Q: The target is a GNAT family acetyltransferase from Rhizobium subbaraonis: MKSDYRIETLAQQTALSAFALLHLVEPSFPVEDWDALAAAGSGWTCVVAQDQQGYIRGLAVYRTRRHPVAGDLMDVPIFIAASVADDAGIAEQAFEWLRNRASRCSYIRVWSAIPKALAYMQDEDAFARWDHGLIYRVQSKAPPALL

The starting minibinder is: SEEVEEEDIEILEQEVIEELPGGRVKVRVRFKVKGIETEVIMPQDQPKSQKKFDKRKLIREHRILLLVFKRIARRE

Here is the predicted structure of the unmutated complex.
Amino acid sequence: MKSDYRIETLAQQTALSAFALLHLVEPSFPVEDWDALAAAGSGWTCVVAQDQQGYIRGLAVYRTRRHPVAGDLMDVPIFIAASVADDAGIAEQAFEWLRNRASRCSYIRVWSAIPKALAYMQDEDAFARWDHGLIYRVQSKAPPALL
Amino acid sequence: SEEVEEEDIEILEQEVIEELPGGRVKVRVRFKVKGIETEVIMPQDQPKSQKKFDKRKLIREHRILLLVFKRIARRE
């Protein structure tokens, strides 16, 4: 039986628990940077995956921007799936959530290394380079016909 | 098994885009995982002298997302 995770945008009351997951994977990421990243108006969208008990097992941080090479890009500097038993299941459901919201994008870029600070995520030269991360080509599909 | 294997990967293009210290290079690799087209840029030892791209390194370094792409391909 495949586990179902609840995937949703970060709520204020769960922001500290989401940071605990980020800190586990990248201990050098400053909490002040996380606070700025998670705040309304940051320009970033934070998404969490929760298991059936409410524990946060996944975190994705993304934005959609026009890119000089890629066109409309969903850029994902942080993508974490944390489970000994089911990291692939968490990652699959989190990525499908992102893909469903990338219908206007040409590509999704998931960075190969988690950035150590917010400044790396906002660096315009790093954004413009098309030389890091795993690039997924978004396929445009017609809506299915009504049955 | 559920994991990504070398036979799941079809290399479409590879291109040296930058020379790195120590005789290494940065390679842009466009490839498919069970029909899902994707691309990565990664360092590689001596790719000019090798006829095959190191698929094992690719799978090791990108395990989770390549597995996700394989799962998407099975559903679609």

All structures and binding outcomes here are computed, not measured.

What happens when the binder takes three swaps, Ile41 to Val, Arg63 to Met and Ile64 to Val?

A: Predicted affinity is about unchanged, so the starting design stays. Val41, on the third strand, keeps target Asp131 but loses Trp130. In the helix, Met63 gives up a salt bridge to target Asp87 and Val64 packs less. A new bridge from binder Arg71 to target Asp86 may compensate.

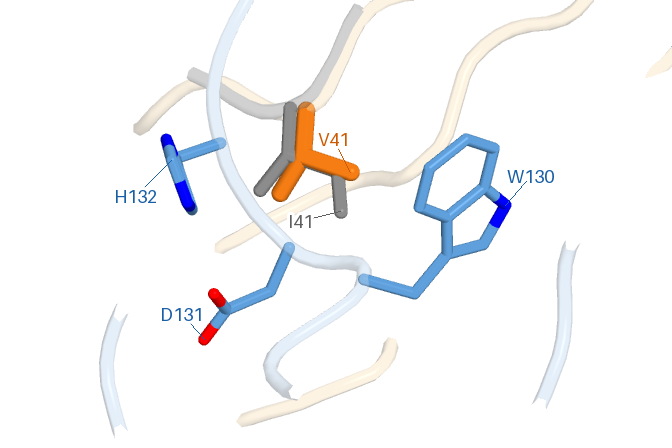
Ile41 to Val near target Trp130, Asp131 and His132, with old side chains gray, new ones orange and target residues blue. The close-ups each come from a single predicted structure, whose polar contacts are dashed; the text follows the consensus of the predictions, so the two can differ.

Q: What about Lys26 to Glu, Ile64 to Tyr and Ile72 to Leu?

A: This mutant is predicted to bind far worse. Position 26, on the second strand, loses its salt bridge to target Asp131 and now shares that residue's charge, a plausible cause. Tyr64 also loses target Ala88 and Ala91, while Leu72 keeps Phe95 and Arg99.

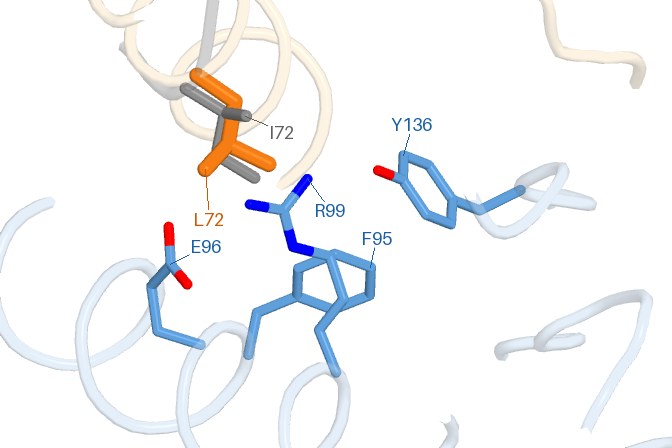
Ile72 to Leu beside target Phe95, Glu96, Arg99 and Tyr136.

Q: And Lys26 to Arg with Pro43 to Tyr?

A: Predicted affinity rises, making this the best design so far. Arg26 preserves the bridge to target Asp131. Where proline made no lasting contact, Tyr43 on the third strand hydrogen-bonds to the backbone of target Trp130 and lies against Trp130, Asp131, His132 and Ile135. That added surface probably helps, though the swaps come together.

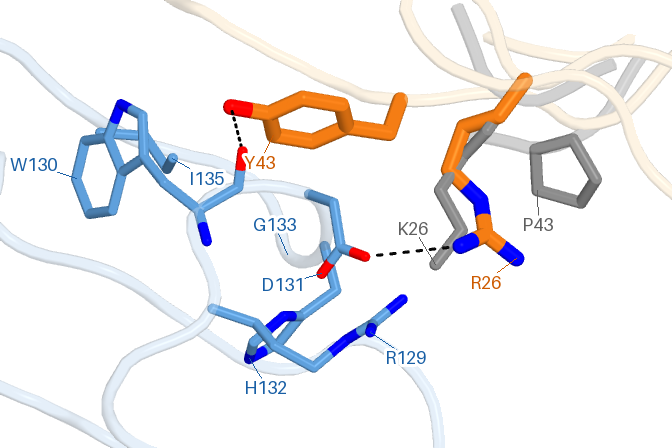
Pro43 to Tyr and Lys26 to Arg near target Trp130, Asp131 and His132, with the old binder overlaid on the new pose.

Q: With those two kept, what do Phe31 to Tyr and Ile64 to Val do?

A: The mutant is predicted to bind worse. Phe31, on the second strand, only grazed target Leu134, and tyrosine loses that touch. Val64 still meets target Asp87. Binder Arg28 also loses its hydrogen bond to the target's Trp130 backbone, but no single cause stands out.

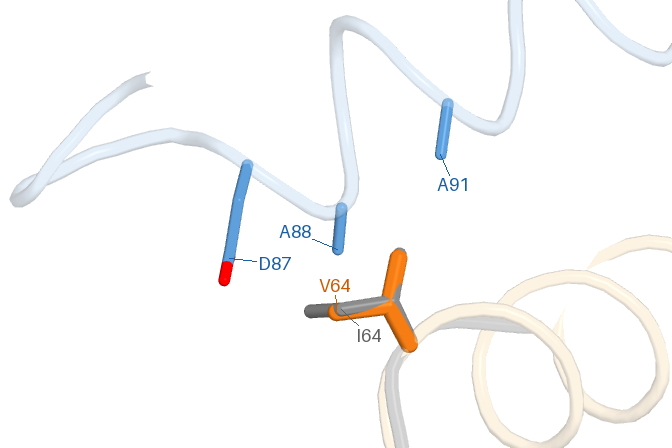
Ile64 to Val beside target Asp87, Ala88 and Ala91.

Q: How do Val40 to Tyr and Glu76 to Trp fare?

A: Predicted affinity falls sharply. Val40, on the third strand, rested on target Leu134; tyrosine meets Tyr136 instead, perhaps being too large for the original spot. At the binder's end, Trp76 replaces a salt bridge to target Arg99 with packing alone.

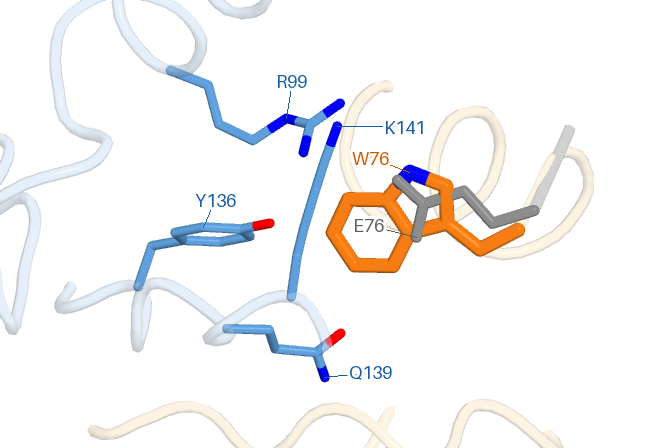
Glu76 to Trp near target Arg99, Tyr136 and Gln139.

Q: What about Glu37 to Pro and Ile41 to Glu?

A: There is little predicted change, and neither is kept. Loop residue 37 still hydrogen-bonds to target Gln139, now through its backbone. Glu41 stops packing against target Ile135 but retains their backbone-to-backbone hydrogen bond, which may matter more.

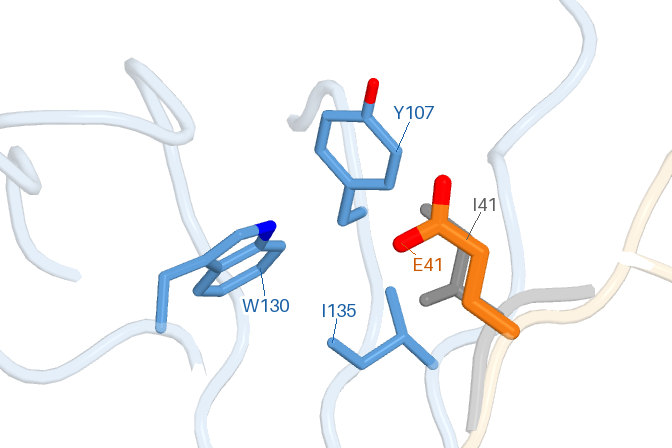
Ile41 to Glu near target Tyr107, Trp130 and Ile135.

Q: And Ile41 to Val with Phe69 to Ile?

A: This pair is predicted to bind worse. Val41 loses both the backbone bond and the packing with target Ile135. In the helix, Phe69 spanned target Phe95, Leu134 and Tyr136, whereas isoleucine reaches only Tyr136. Since Val41 appeared earlier in a neutral mutant, the missing ring is the likelier cause.

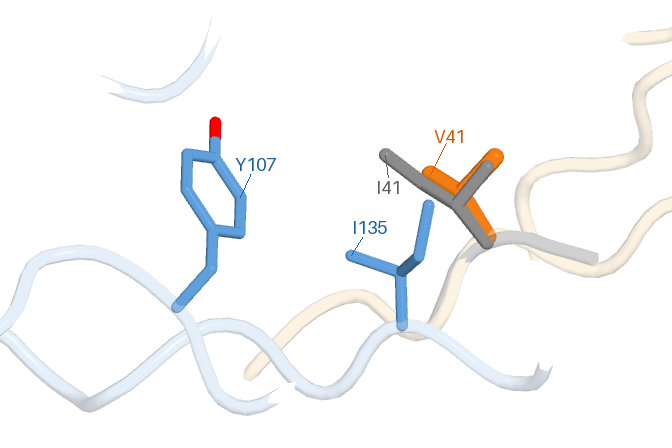
Ile41 to Val beside target Tyr107 and Ile135.

Q: What follows from Arg26 to Ile, Ile41 to Lys and Glu76 to Ala?

A: Predicted affinity falls. The salt bridges from position 26 to target Asp131 and from 76 to target Arg99 vanish with the charges, and Lys41 loses hold of target Ile135. Any of these could contribute.

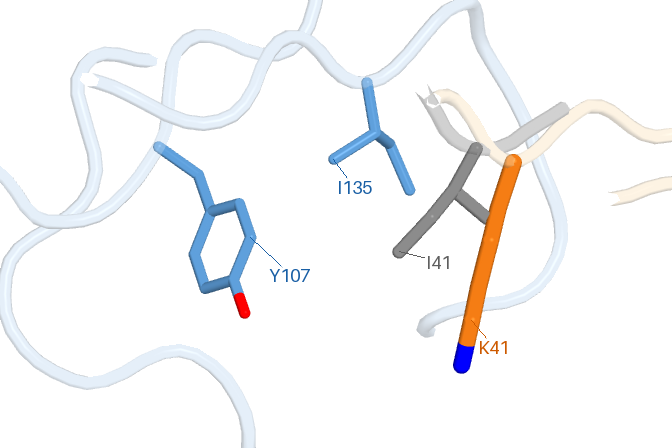
Ile41 to Lys beside target Tyr107 and Ile135.

Q: What about Ile17 to Gln, Glu18 to Gln and Ile41 to Arg?

A: The prediction is for worse binding. On the first strand, Gln18 removes a negative charge near target Asp131, but Gln17 hardly touches that residue, where isoleucine packed against it. Arg41 loses the backbone pairing with target Ile135. These losses seem to outweigh any relief from repulsion.

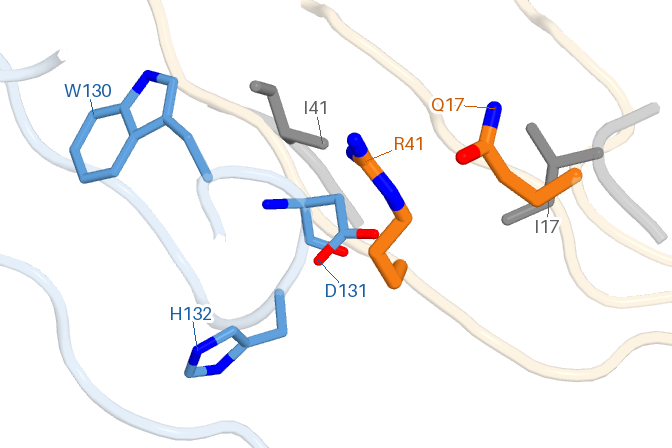
Ile41 to Arg and Ile17 to Gln near target Trp130, Asp131 and His132, with the old binder overlaid on the new pose.

Q: And Ile17 to His, Glu37 to Leu and Val40 to Tyr?

A: This mutant is predicted to bind much worse. His17 only brushes target Asp131, Leu37 loses the hydrogen bond to target Gln139, and Tyr40 again leaves target Leu134 for Tyr136. Two large drops sharing Tyr40 suggest that a ring fits poorly there.

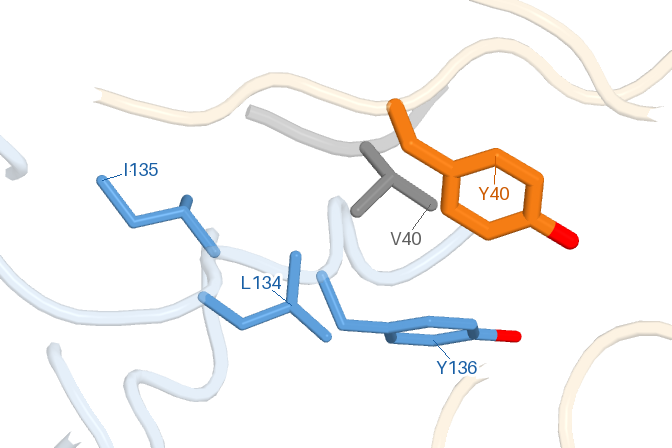
Val40 to Tyr beside target Leu134, Ile135 and Tyr136.

Q: What do Ile41 to Arg and Tyr43 to Phe do?

A: Predicted affinity falls. Arg41 keeps its contacts with target Ile135 this time. Phe43 packs as tyrosine did but, lacking the hydroxyl, makes no hydrogen bond to target Trp130. Binder Arg28 loses its bond to Trp130 too.

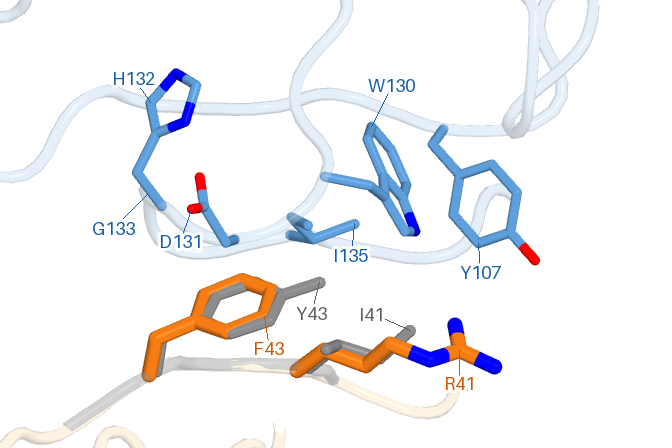
Tyr43 to Phe and Ile41 to Arg near target Trp130, His132 and Ile135.

Q: How about Glu37 to Gly and Val40 to Ile?

A: The mutant is predicted to bind better and becomes the best design so far. Gly37 bonds to target Gln139 through its backbone. Ile40, one carbon larger than valine, keeps target Leu134 and also reaches Tyr136, plausibly filling this hydrophobic spot more fully, although neither swap is tested alone.

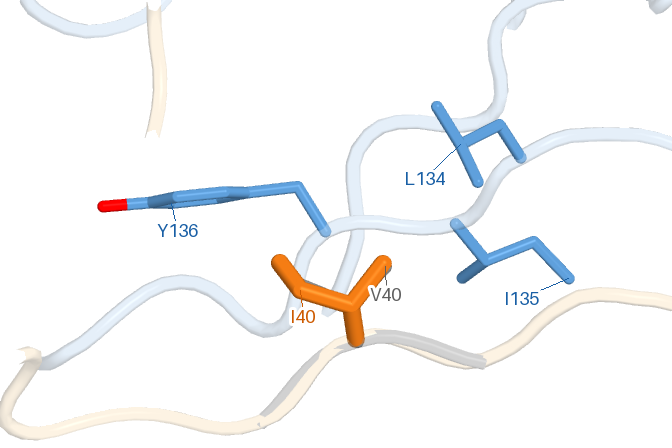
Val40 to Ile beside target Leu134, Ile135 and Tyr136.

Q: Building on that, what about Ile41 to Glu and Tyr43 to Phe?

A: Predicted affinity holds about level, and neither swap is kept. Glu41 retains the contacts with target Ile135, while Phe43 again packs without the bond to target Trp130. The hydroxyl thus looks dispensable here, hinting that Arg41 drove the earlier drop, though the backgrounds differ.

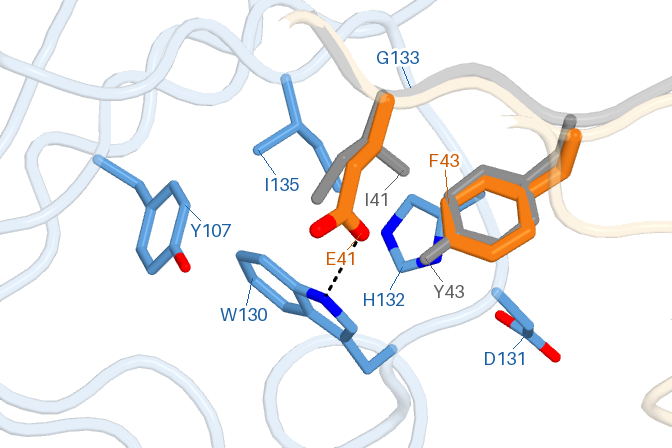
Tyr43 to Phe and Ile41 to Glu near target Trp130, His132 and Ile135.

Q: And Ile40 to Glu with Ile72 to Phe?

A: Predicted affinity drops steeply. Glu40 loses target Leu134 and Tyr136, and a charge probably suits that hydrophobic surface badly. Phe72 keeps target Phe95 and Arg99 and adds Glu96, so position 40 is the stronger suspect.

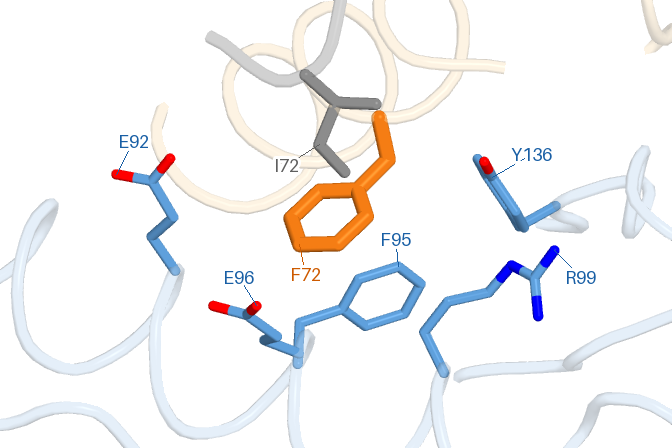
Ile72 to Phe near target Phe95, Glu96 and Arg99.

Q: What comes of Phe31 to Met, Thr38 to Val and Glu76 to Asp?

A: This mutant is predicted to bind far worse. Thr38, in the loop, hydrogen-bonded to target Gln139 and the Arg137 backbone; valine, similar in shape but without a hydroxyl, loses both bonds, a likely cost. Met31 loses a faint touch on target Leu134, while Asp76 keeps the bridge to target Arg99.

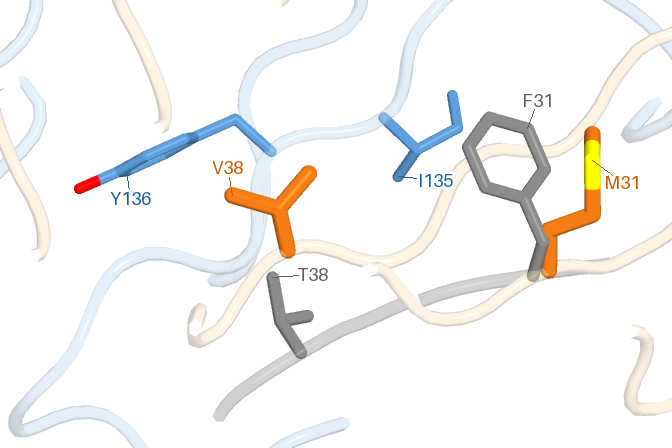
Thr38 to Val and Phe31 to Met with target Ile135 and Tyr136, the old binder overlaid on the new pose.

Q: What about Arg26 to Lys and Asp45 to Glu?

A: Predicted binding is much the same, so the best design so far stands. Lys26 still bridges to target Asp131, and position 45 stays off the target. Either positive residue appears to serve at 26, which points to Tyr43 for the earlier gain.

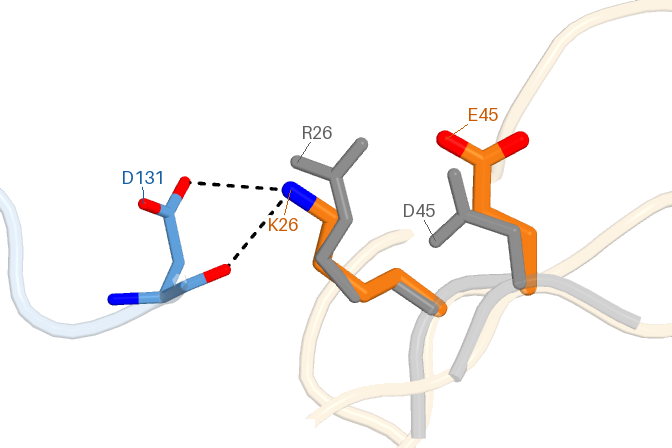
Arg26 to Lys and Asp45 to Glu, shown with target Asp131.

Q: And Met42 to Gly, Glu61 to Lys and Arg71 to Glu?

A: Predicted affinity rises, and all three are carried forward. Gly42, on the third strand, gives up most of methionine's packing against target Leu134. In the helix, Lys61 just brushes target Ser112, and Glu71 turns a salt bridge with target Glu92 into a meeting of like charges. These contacts do not explain the gain.

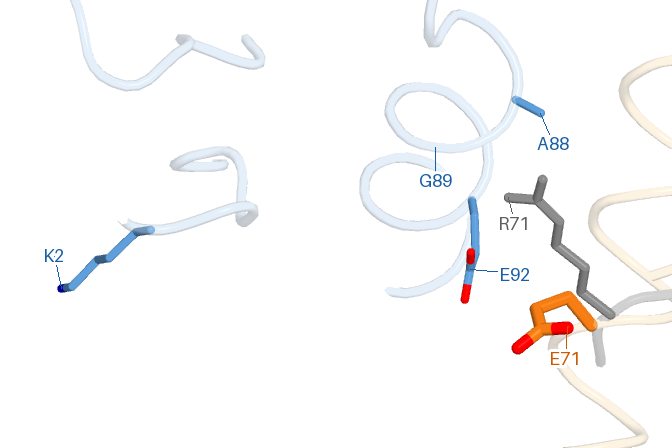
Arg71 to Glu near target Ala88, Gly89 and Glu92.

Q: What happens with Gly42 to Leu and Arg63 to Ala?

A: The mutant is predicted to bind far worse. Leu42 restores packing against target Leu134, Ala63 loses only a slight touch on target Asp87, and binder Arg28 loses its bond to target Trp130. Bulk at 42 may hinder the fit, which would agree with glycine replacing methionine in an improved mutant, but this is unproven.

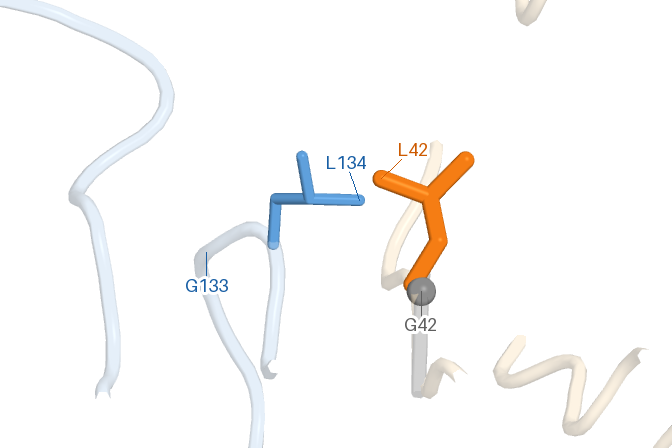
Gly42 to Leu beside target Gly133 and Leu134.

Q: Which design is best overall?

A: It carries Arg26, Gly37, Ile40, Gly42, Tyr43, Lys61 and Glu71, and is predicted to bind far better than the start: SEEVEEEDIEILEQEVIEELPGGRVRVRVRFKVKGIGTEIIGYQDQPKSQKKFDKRKLIRKHRILLLVFKEIARRE

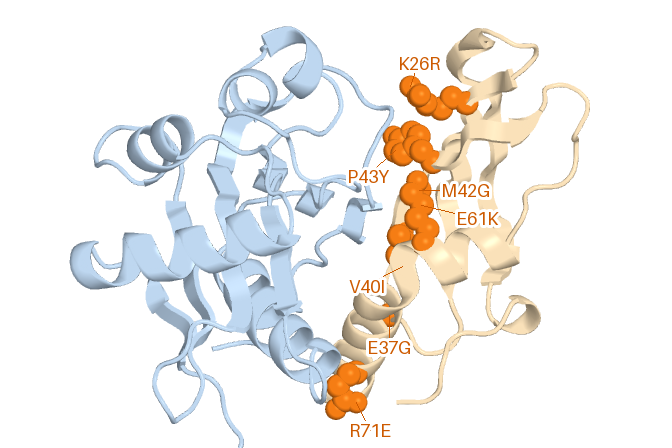
The final complex, target pale blue and binder pale orange, with changed side chains as orange spheres.

Q: What does this target want from a binder?

A: The predictions favor backbone pairing from binder positions 39 and 41 to target Ile135 and Arg137, supported by the hydroxyl of Thr38. They favor a branched aliphatic residue at 40 against target Leu134, an aromatic ring at 43 by target Trp130, and possibly glycine at 42. Along the helix, hydrophobic Leu65, Val68, Phe69 and Ile72 cover the patch around target Phe95 and Leu134. A positive residue at 26 meets target Asp131, and an acidic one at 76 meets target Arg99.

The predictions discourage tyrosine or glutamate at 40, positive residues at 41, leucine at 42, and removing the charge at 26, the hydroxyl at 38 or the ring at 69. Because every mutant combines swaps, these preferences remain inferences.